The binder, an antibody Fv, covers a patch of helices and loops on a DinB family protein from an unclassified Clostridium. The helices contribute several tryptophans, while the loops mix aromatic residues and prolines with many charged side chains. Every structure here is predicted, and every outcome is inferred from those predictions rather than measured.

Target sequence: MNDKSDLNLIQSIKSTLDFQFKICMQILEMHLDKLEDEEYLWKPTSKGLHIVNKNNKWSVDWPETEEYTIGPPNIAWITWHIRFWWSMVLNNSFGAGTLTREDVKGLGSSKDTIENIKYLSDKWIEKINSLSDDDLISSKLTKWPFEDRPFHELVAWLNLELMKNASEIGYCRFLYGVKDKINYI

Starting binder: VH: QVQLQESGPGLVKPSETLSLTCTVSGGSISSSRYAWGWIRQPPGKGLEWIGSILVGISTSYNPSLKSRVTISVDTSKNQFSLKMNSMTAADTAVYYCARSGRLSLYFFGDLLRIRWAYWGQGTLVTVSS VL: QSALTQPPSVSGAPGQRVAISCTGSSAIISRDNNVHWYQQLPRTAPKLLIYGNSKRHSGVPDRFSGSQSGTSASLVITGLQPEDEADYFCQSYDRIVRGRVFGTGTKVTVL

Modelled complex:
């Protein structure tokens, strides 16, 4: 016996998550527009989370702490973090579950990063659109970064991570726009 | 400083259910910044994680024990509890409750890589026929 | 049998350096699967020493240090003291089994 109100609620949850994702992607795409390598790699401060070239490899800084003395991430790192979250959720929920952070490579090019973000977002949309209502309400697909929650809540968390990172990119771009005009009053 | 104290029976008969309670003082069990766990140690052997809870967020269990373990919370008493069904002699151990270190939620959602920063004294549970 | 293997025992004289290894698969020990270390004095609860591969917990002397390379982690004690005689356990998360795993344990004896 199907309950009509339960079906409508599940569809409303799916619709809300889809709307949220689309808005997050619009804001992210706005902040990635006309992003050149100089700005992409720009370091707001010397101490922070960056992607740097070491021995012809793009090394990704690890946050050893969440203390504010670690300093801010740059755009290259923030976009890597978006790619990391999508890659880990896709691999753990829909793949073998063996991906490590070292497998998500830092990219030194804004163009390559934007292309990879489009690839990952398309893959994510494809997977989400293929899910049944039972897939969304059960916890069997919820494997990383937590367990024992309905999968639609992991989808919601991933949207929050996306918006958080999109906002951080935007803030870095505002700083870059005035980097030569910082006043010390 | 947070303090944890285990309480419950020291003797359980085979096939019965173990119930243990951990009473927390010097901190709130409802905090979203910490996980709360149960770990056991058979006499003369190593440590085995039983399960953990981040209140209102996530519960996880050792896959080898999952079918017979439940962790629950009573926020009004500032307590969390372990229930383990179908006890056998192999379940004889010292049972510890513990609180995690502060969770790192901003960068990576560190809900899987939990460290156990504060421990209770432990309580010996013997399963005897 | 634990998926994290430690030597059963190590020993050293006071003032010396001892090292304890912790080895497993890449699903258990890698750069993003942080290894934690605990000290257990006789008849007491374990005490956190090192977390996140290399960070000392509050109040832990700097003669305790930790590191991770490949699928191995190491706890090092320098300036060994009589009160360091204890059991030591590593701990990590197993991404395949999806559980938290303690190492087999190492008894440190101070000669």
């Amino acid at each position: 016996m199907n309950d009509k109100s339960d079906l409508n609620l599940i569809q409303s949850i799916k619709s809300t998550l889809d709307f949220q994702f689309k808005i997050c992607m619009q804001i992210l795409e706005m902040h990635l527009d006309k992003l050149e390598d100089e700005e992409y790699l720009w370091k707001p401060t010397s101490k922070g989370l960056h992607i740097v070239n070491k021995n012809n490899k793009w090394s990704v800084d690890w946050p050893e702490t969440e203390e504010y003395t670690i300093g801010p991430p740059n755009i290259a790192w923030i976009t890597w973090h978006i790619r990391f979250w999508w890659s880990m959720v896709l691999n753990n929920s829909f793949g073998a579950g063996t991906l490590t952070r070292e497998d998500v490579k830092g990219l030194g090019s804004s163009k390559d990063t934007i292309e990879n973000i489009k690839y990952l977002s398309d893959k994510w949309i494809e997977k989400i659109n293929s899910l049944s209502d039972d897939d969304l309400i059960s916890s069997k697909l919820t494997k990383w970064p937590f367990e024992d929650r309905p999968f639609h809540e992991l989808v919601a968390w991933l949207n929050l991570e996306l918006m958080k990172n999109a906002s951080e990119i935007g803030y870095c771009r505002f700083l870059y726009g005035v980097k030569d005009k910082i006043n010390y009053i | 400083q947070v303090q944890l104290q285990e309480s419950g029976p020291g003797l359980v008969k085979p096939s019965e259910t173990l119930s243990l309670t951990c009473t927390v003082s010097g901190g709130s069990i409802s905090s979203s910044r910490y996980a709360w766990g149960w770990i056991r140690q058979p006499p003369g052997k190593g440590l085995e994680w039983i399960g953990s809870i981040l209140v209102g967020i996530s519960t996880s269990y050792n896959p080898s024990l999952k079918s017979r373990v439940t962790i629950s919370v009573d926020t009004s008493k500032n307590q969390f509890s372990l229930k383990m069904n179908s006890m056998t002699a192999a379940d004889t151990a010292v049972y510890y409750c513990a609180r995690s270190g502060r969770l790192s939620l901003y960068f990576f959602g560190d809900l899987l890589r939990i460290r156990w920063a504060y421990w209770g004294q432990g309580t010996l549970v013997t399963v005897s026929s | 049998q634990s998926a994290l293997t430690q030597p059963p025992s190590v020993s050293g004289a006071p003032g010396q350096r001892v090292a304890i290894s912790c080895t497993g698969s890449s699903a258990i020990i890698s750069r993003d699967n942080n290894v934690h270390w605990y000290q257990q004095l006789p008849r007491t609860a374990p005490k956190l020493l090192i977390y996140g591969n290399s960070k000392r917990h509050s109040g832990v002397p700097d003669r305790f240090s930790g590191s991770q390379s490949g699928t191995s982690a190491s706890l090092v004690i320098t300036g060994l003291q009589p009160e360091d005689e204890a059991d030591y356990f590593c701990q990590s998360y197993d991404r395949i089994v999806r559980g938290r795993v303690f190492g087999t344990g190492t008894k440190v004896t101070v000669l």

H: and L: mark the binder's heavy and light chains, each numbered sequentially, and unprefixed residues belong to the target. Each variant is compared with the parent sequence, the best design up to that point.

## Variant 1

The pair H:p.Ser60Arg and H:p.Phe107Ser is computed to be strongly unfavorable. In the parent sequence, H:Ser60 in CDR-H2 rests against Glu147, and H:Phe107 in CDR-H3 against Leu49, Pro63, Glu66 and Trp77. The variant cannot be placed reliably, plausibly because serine leaves the ring's space empty.

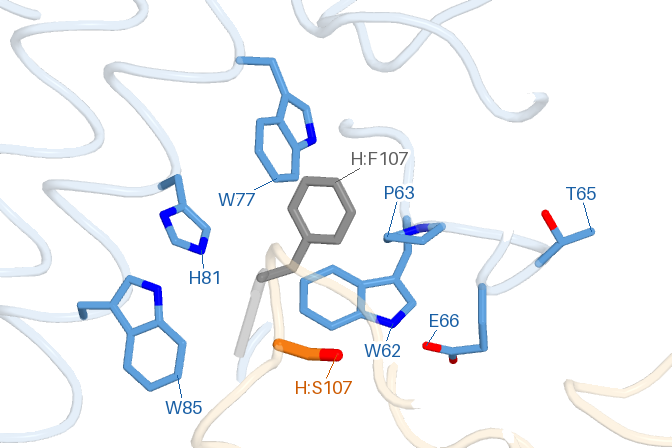
H:p.Phe107Ser near Pro63, Trp77 and His81, with the old side chain gray, the new one orange and target residues blue. Throughout, dashed lines are the polar contacts of just the one model drawn; a bond that most other predictions lack is treated as absent in the text.

## Variant 2

H:p.Phe107Glu with L:p.Arg98Ser is also computed to be strongly unfavorable. Glutamate hydrogen-bonds to His81 and Trp85 but abandons Leu49, Pro63 and Trp77, and the binder shifts. In CDR-L3, serine loses the arginine's hold on Lys143. The new polar bonds apparently cannot offset these losses.

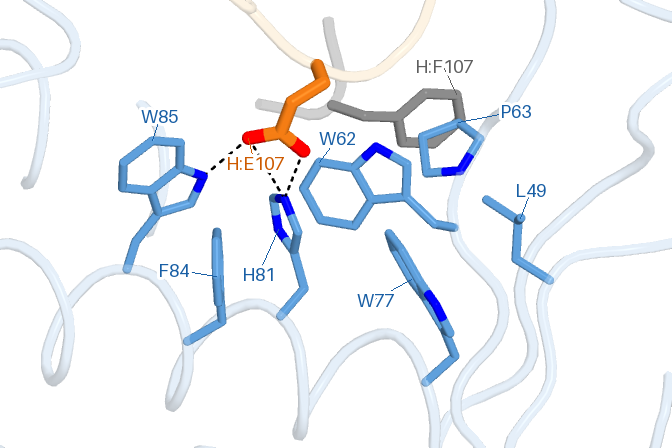
H:p.Phe107Glu beside Trp62, His81 and Trp85.

## Variant 3

Combining H:p.Ser58Leu and L:p.Arg100His is computed to be very unfavorable. Both original residues only graze the target around Glu147, as does the new leucine, while histidine makes no stable contact. H:Gly56 loses its backbone bond to Arg149, but the contacts hardly explain so large a penalty.

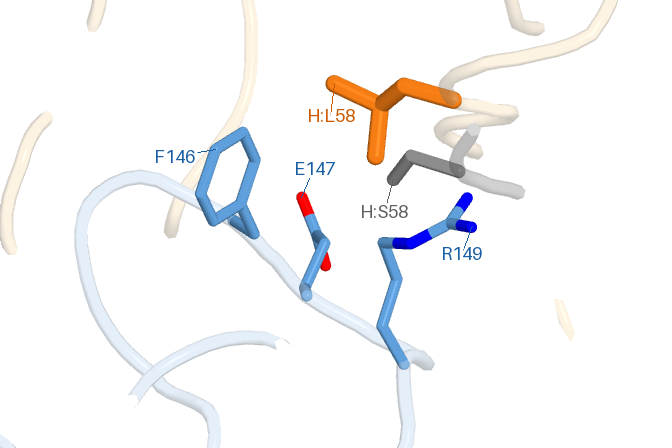
H:p.Ser58Leu near Phe146, Glu147 and Arg149.

## Variant 4

Together, H:p.Phe107Trp and H:p.Leu112Arg are computed to be favorable. Tryptophan keeps the phenylalanine's contacts and adds packing against Pro73, His81 and Glu168, suggesting room for a larger ring. H:Arg112 gives up Pro145 but stays on Trp144 and hydrogen-bonds to Asn92. Both edits enter the parent sequence.

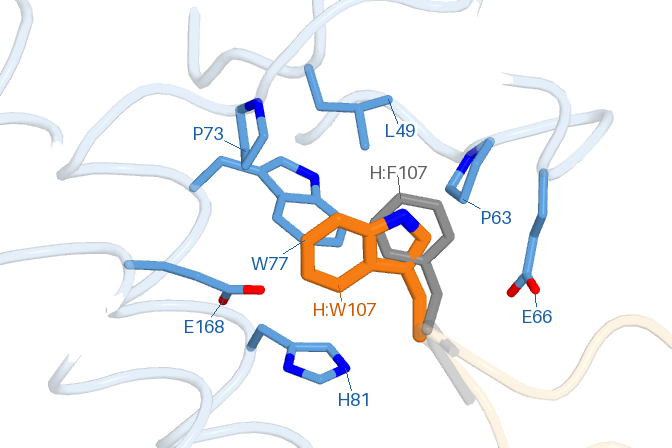
H:p.Phe107Trp among Leu49, Pro63, Pro73, Trp77 and His81.

## Variant 5

H:p.Tyr61Arg plus H:p.Asp110Asn is computed to be favorable. H:Asp110 only brushed Trp144, whereas asparagine hydrogen-bonds to Trp62, Glu66 and the Pro63 backbone. Unlike a carboxylate, its amide can donate bonds to this acidic loop. H:Arg61 approaches Glu147 and Asp148, where tyrosine had no lasting contact. Nearby, H:Phe108 settles against Pro145, Phe146 and Trp157. Both edits are retained.

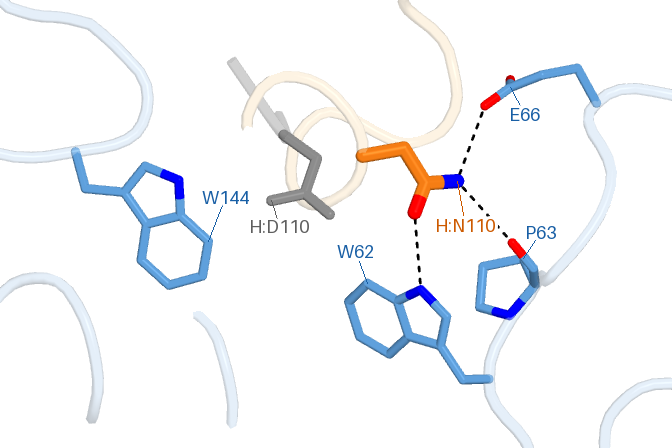
H:p.Asp110Asn beside Trp62, Pro63 and Glu66.

## Variant 6

L:p.Ile96Ala with L:p.Arg98Tyr is computed to be roughly neutral, and neither is kept. Alanine loses the isoleucine's packing on Thr98. Tyrosine preserves the arginine's bond to Asn92 and contact with Lys143 while removing a like-charge pairing, so a loss and a gain may cancel.

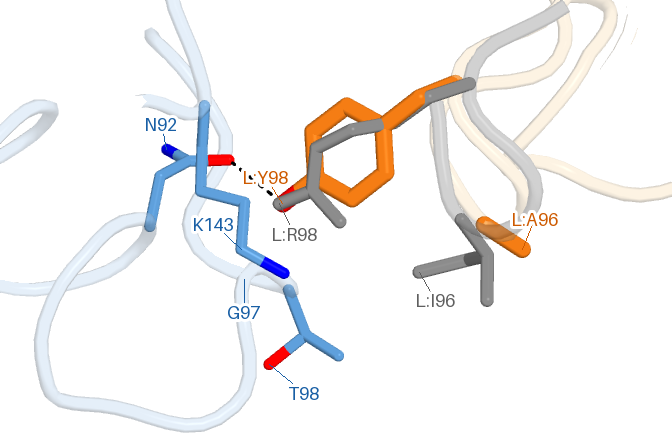
L:p.Arg98Tyr and L:p.Ile96Ala near Asn92, Thr98 and Lys143.

## Variant 7

For H:p.Ser104Glu and H:p.Arg112Gln, the computed effect is strongly unfavorable. The serine's hydrogen bond to Glu66 gives way to an acid pressed against Thr65 and Glu66, which probably causes repulsion. Glutamine merely skims Trp144, and H:Phe108 loses Pro145 and Phe146.

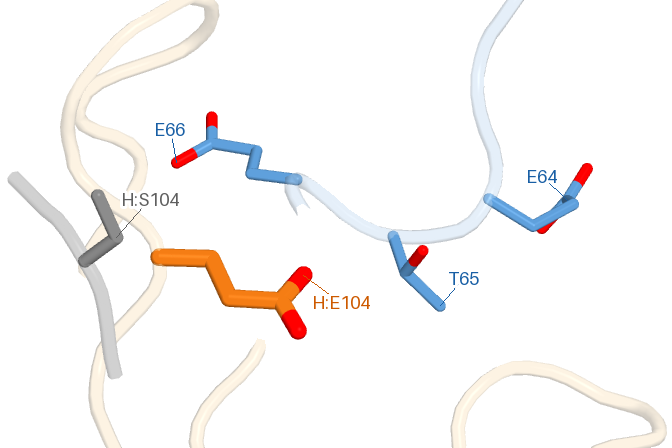
H:p.Ser104Glu beside Glu64, Thr65 and Glu66.

## Variant 8

H:p.Tyr106Arg paired with H:p.Phe108Leu is computed to be unfavorable. Arginine reaches Glu66 but loses the tyrosine's packing on Lys164 and hydrogen bond to Glu168. Leucine touches the same Pro145, Phe146 and Trp157 as phenylalanine, though perhaps less snugly.

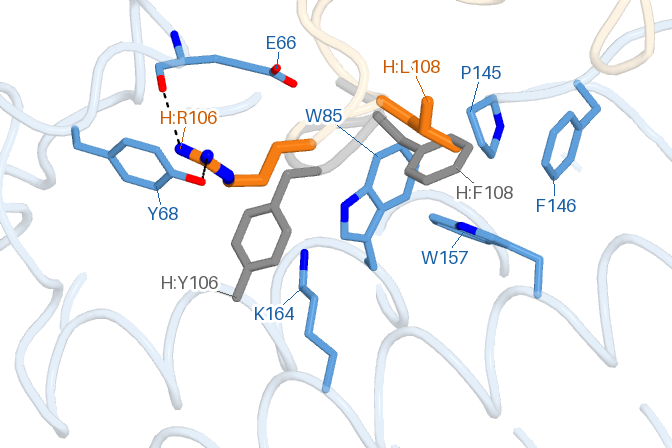
H:p.Phe108Leu and H:p.Tyr106Arg with Glu66, Phe146, Trp157 and Lys164.

## Variant 9

The edits H:p.Tyr106Gln and H:p.Asn110Asp are computed to be unfavorable. Glutamine keeps the bond to Glu168 but not the packing on Lys164, again suggesting a role for the ring. Restoring aspartate erases the asparagine's bonds to Trp62, Pro63 and Glu66, and H:Arg113 loses its salt bridge to Glu64.

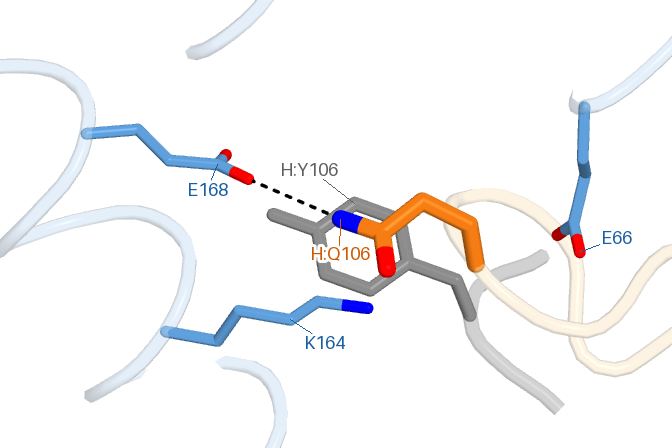
H:p.Tyr106Gln near Glu66, Lys164 and Glu168.

## Variant 10

H:p.Leu103Val and H:p.Leu111Ile, both in CDR-H3, are computed to be favorable. Isoleucine packs against Pro145, which leucine only grazed, and valine comes just within reach of Glu66. H:Leu105 and H:Tyr106 gain backbone bonds to Glu66, so the β-branched side chains may help shape the loop. Both are carried forward.

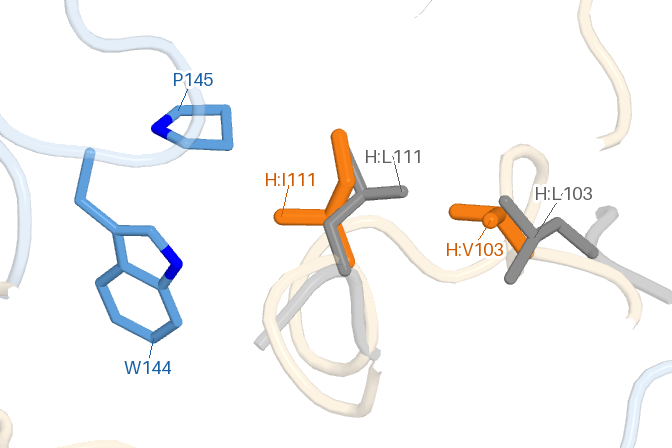
H:p.Leu111Ile and H:p.Leu103Val, shown with Trp144 and Pro145.

## Variant 11

Introducing H:p.Arg61Thr and H:p.Ser104Pro is computed to be highly unfavorable. In the current parent sequence H:Arg61 forms a salt bridge with Asp148, which threonine cannot replace. Proline still lies against Glu66, but its rigid backbone may disturb CDR-H3, where H:Asn110 loses its bond to Trp62.

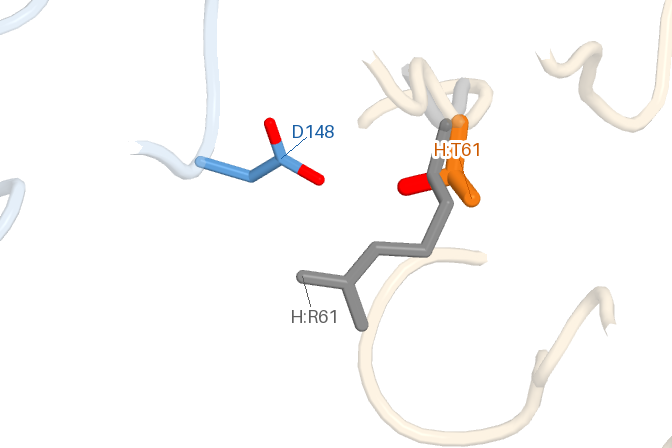
H:p.Arg61Thr near Asp148.

## Variant 12

In CDR-H2, H:p.Ile57His with H:p.Thr59Val is computed to be strongly unfavorable. Histidine retains the packing on Phe146 and backbone bond to Arg149, and valine, like threonine, just brushes Glu147 and Asp148. These local contacts leave the result unexplained, although H:Trp107 loses Pro63 and Thr65.

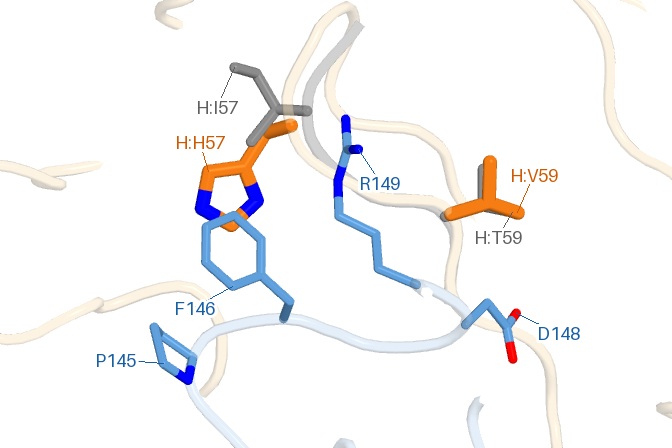
H:p.Ile57His and H:p.Thr59Val near Phe146, Asp148 and Arg149.

## Variant 13

H:p.Thr59Tyr alongside H:p.Asn110Arg is computed to be very unfavorable. Tyrosine remains as peripheral as threonine. Arginine bonds to the backbone of Pro63 and Glu64 but loses the asparagine's packing and hydrogen bond with Trp62, suggesting that a compact amide fits better.

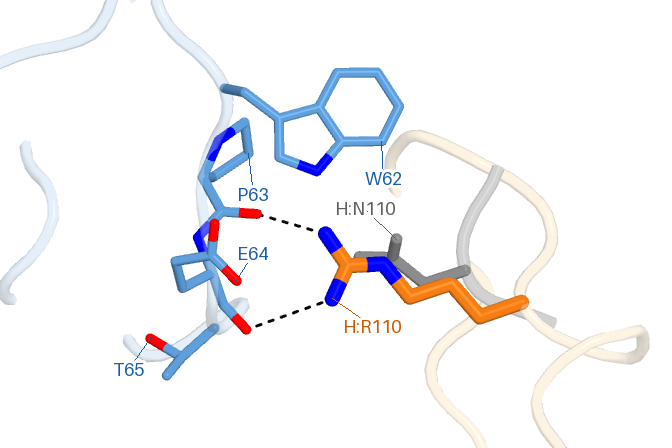
H:p.Asn110Arg beside Trp62, Pro63 and Glu64.

## Variant 14

With H:p.Phe108Val and L:p.Arg98Ser, the design is computed to be far less favorable. Valine leaves the phenylalanine's site among Trp85, Pro145, Phe146 and Trp157 for Trp62, Pro63 and Phe84. Serine loses Asn92 and scarcely reaches Lys143. Both replacements may simply be too small.

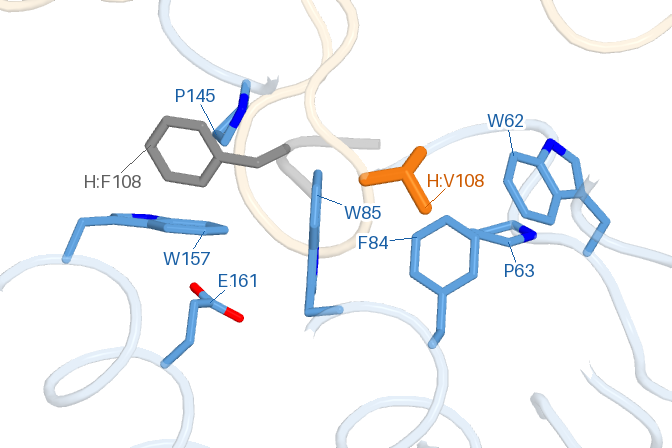
H:p.Phe108Val with Trp62, Phe84, Trp85, Pro145 and Trp157.

## Variant 15

The combination of H:p.Arg61Asp and H:p.Gly109Ala is computed to be strongly unfavorable. The salt bridge to Asp148 becomes a pairing of like charges. Alanine packs against Trp85 and Pro145, where glycine made only glancing contacts, but may crowd H:Phe108, which loses Trp85.

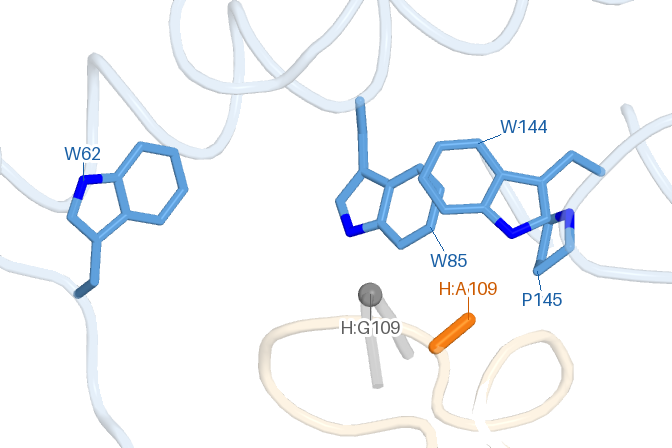
H:p.Gly109Ala near Trp85, Trp144 and Pro145.

## Variant 16

H:p.Thr59Arg with H:p.Trp107Tyr is computed to make little difference, so the parent sequence stands. Arginine, like threonine, only skims Glu147 and Asp148. Tyrosine loses His81 and the bond to Thr65 but retains Leu49, Pro63 and Trp77, suggesting that the site accepts different aromatic rings.

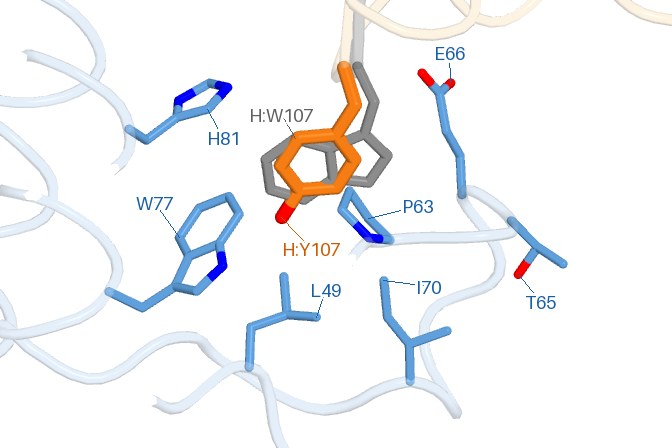
H:p.Trp107Tyr among Leu49, Pro63, Trp77 and His81.

## The resulting design and the target's preferences

The best design is variant 10, which carries H:p.Tyr61Arg, H:p.Leu103Val, H:p.Phe107Trp, H:p.Asp110Asn, H:p.Leu111Ile and H:p.Leu112Arg. It is computed to be far more favorable than the starting binder, and its interface is predicted with confidence.

Final binder: VH: QVQLQESGPGLVKPSETLSLTCTVSGGSISSSRYAWGWIRQPPGKGLEWIGSILVGISTSRNPSLKSRVTISVDTSKNQFSLKMNSMTAADTAVYYCARSGRVSLYWFGNIRRIRWAYWGQGTLVTVSS VL: QSALTQPPSVSGAPGQRVAISCTGSSAIISRDNNVHWYQQLPRTAPKLLIYGNSKRHSGVPDRFSGSQSGTSASLVITGLQPEDEADYFCQSYDRIVRGRVFGTGTKVTVL

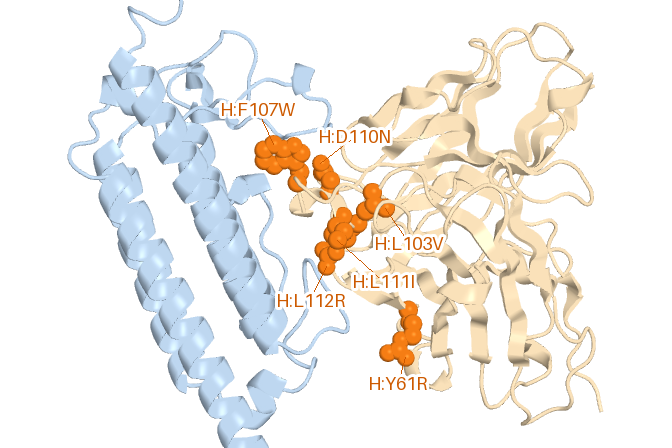
The whole final complex, with the target pale blue, the binder pale orange and side chains that differ from the start as orange spheres.

Because every variant combines two edits, preferences at single positions remain inferences. The predictions favor an aromatic center in CDR-H3: H:Tyr106 against Lys164 and Glu168, a large ring such as H:Trp107 against Leu49, Pro63 and Trp77, and H:Phe108 among Trp85, Pro145, Phe146 and Trp157. Around it, they favor the small H:Ser104 beside Glu66, the neutral amide of H:Asn110 at Trp62, β-branched H:Val103 and H:Ile111, and H:Arg112 on Trp144. At the edges, they favor the positive H:Arg61 facing Asp148 and a long side chain, arginine or tyrosine, at L:98 to span Asn92 and Lys143.

The predictions disfavor replacing the central rings with nonaromatic residues, shortening L:98 to serine, and placing acids at H:61, H:104 or H:110, where they face the target's own acidic loops.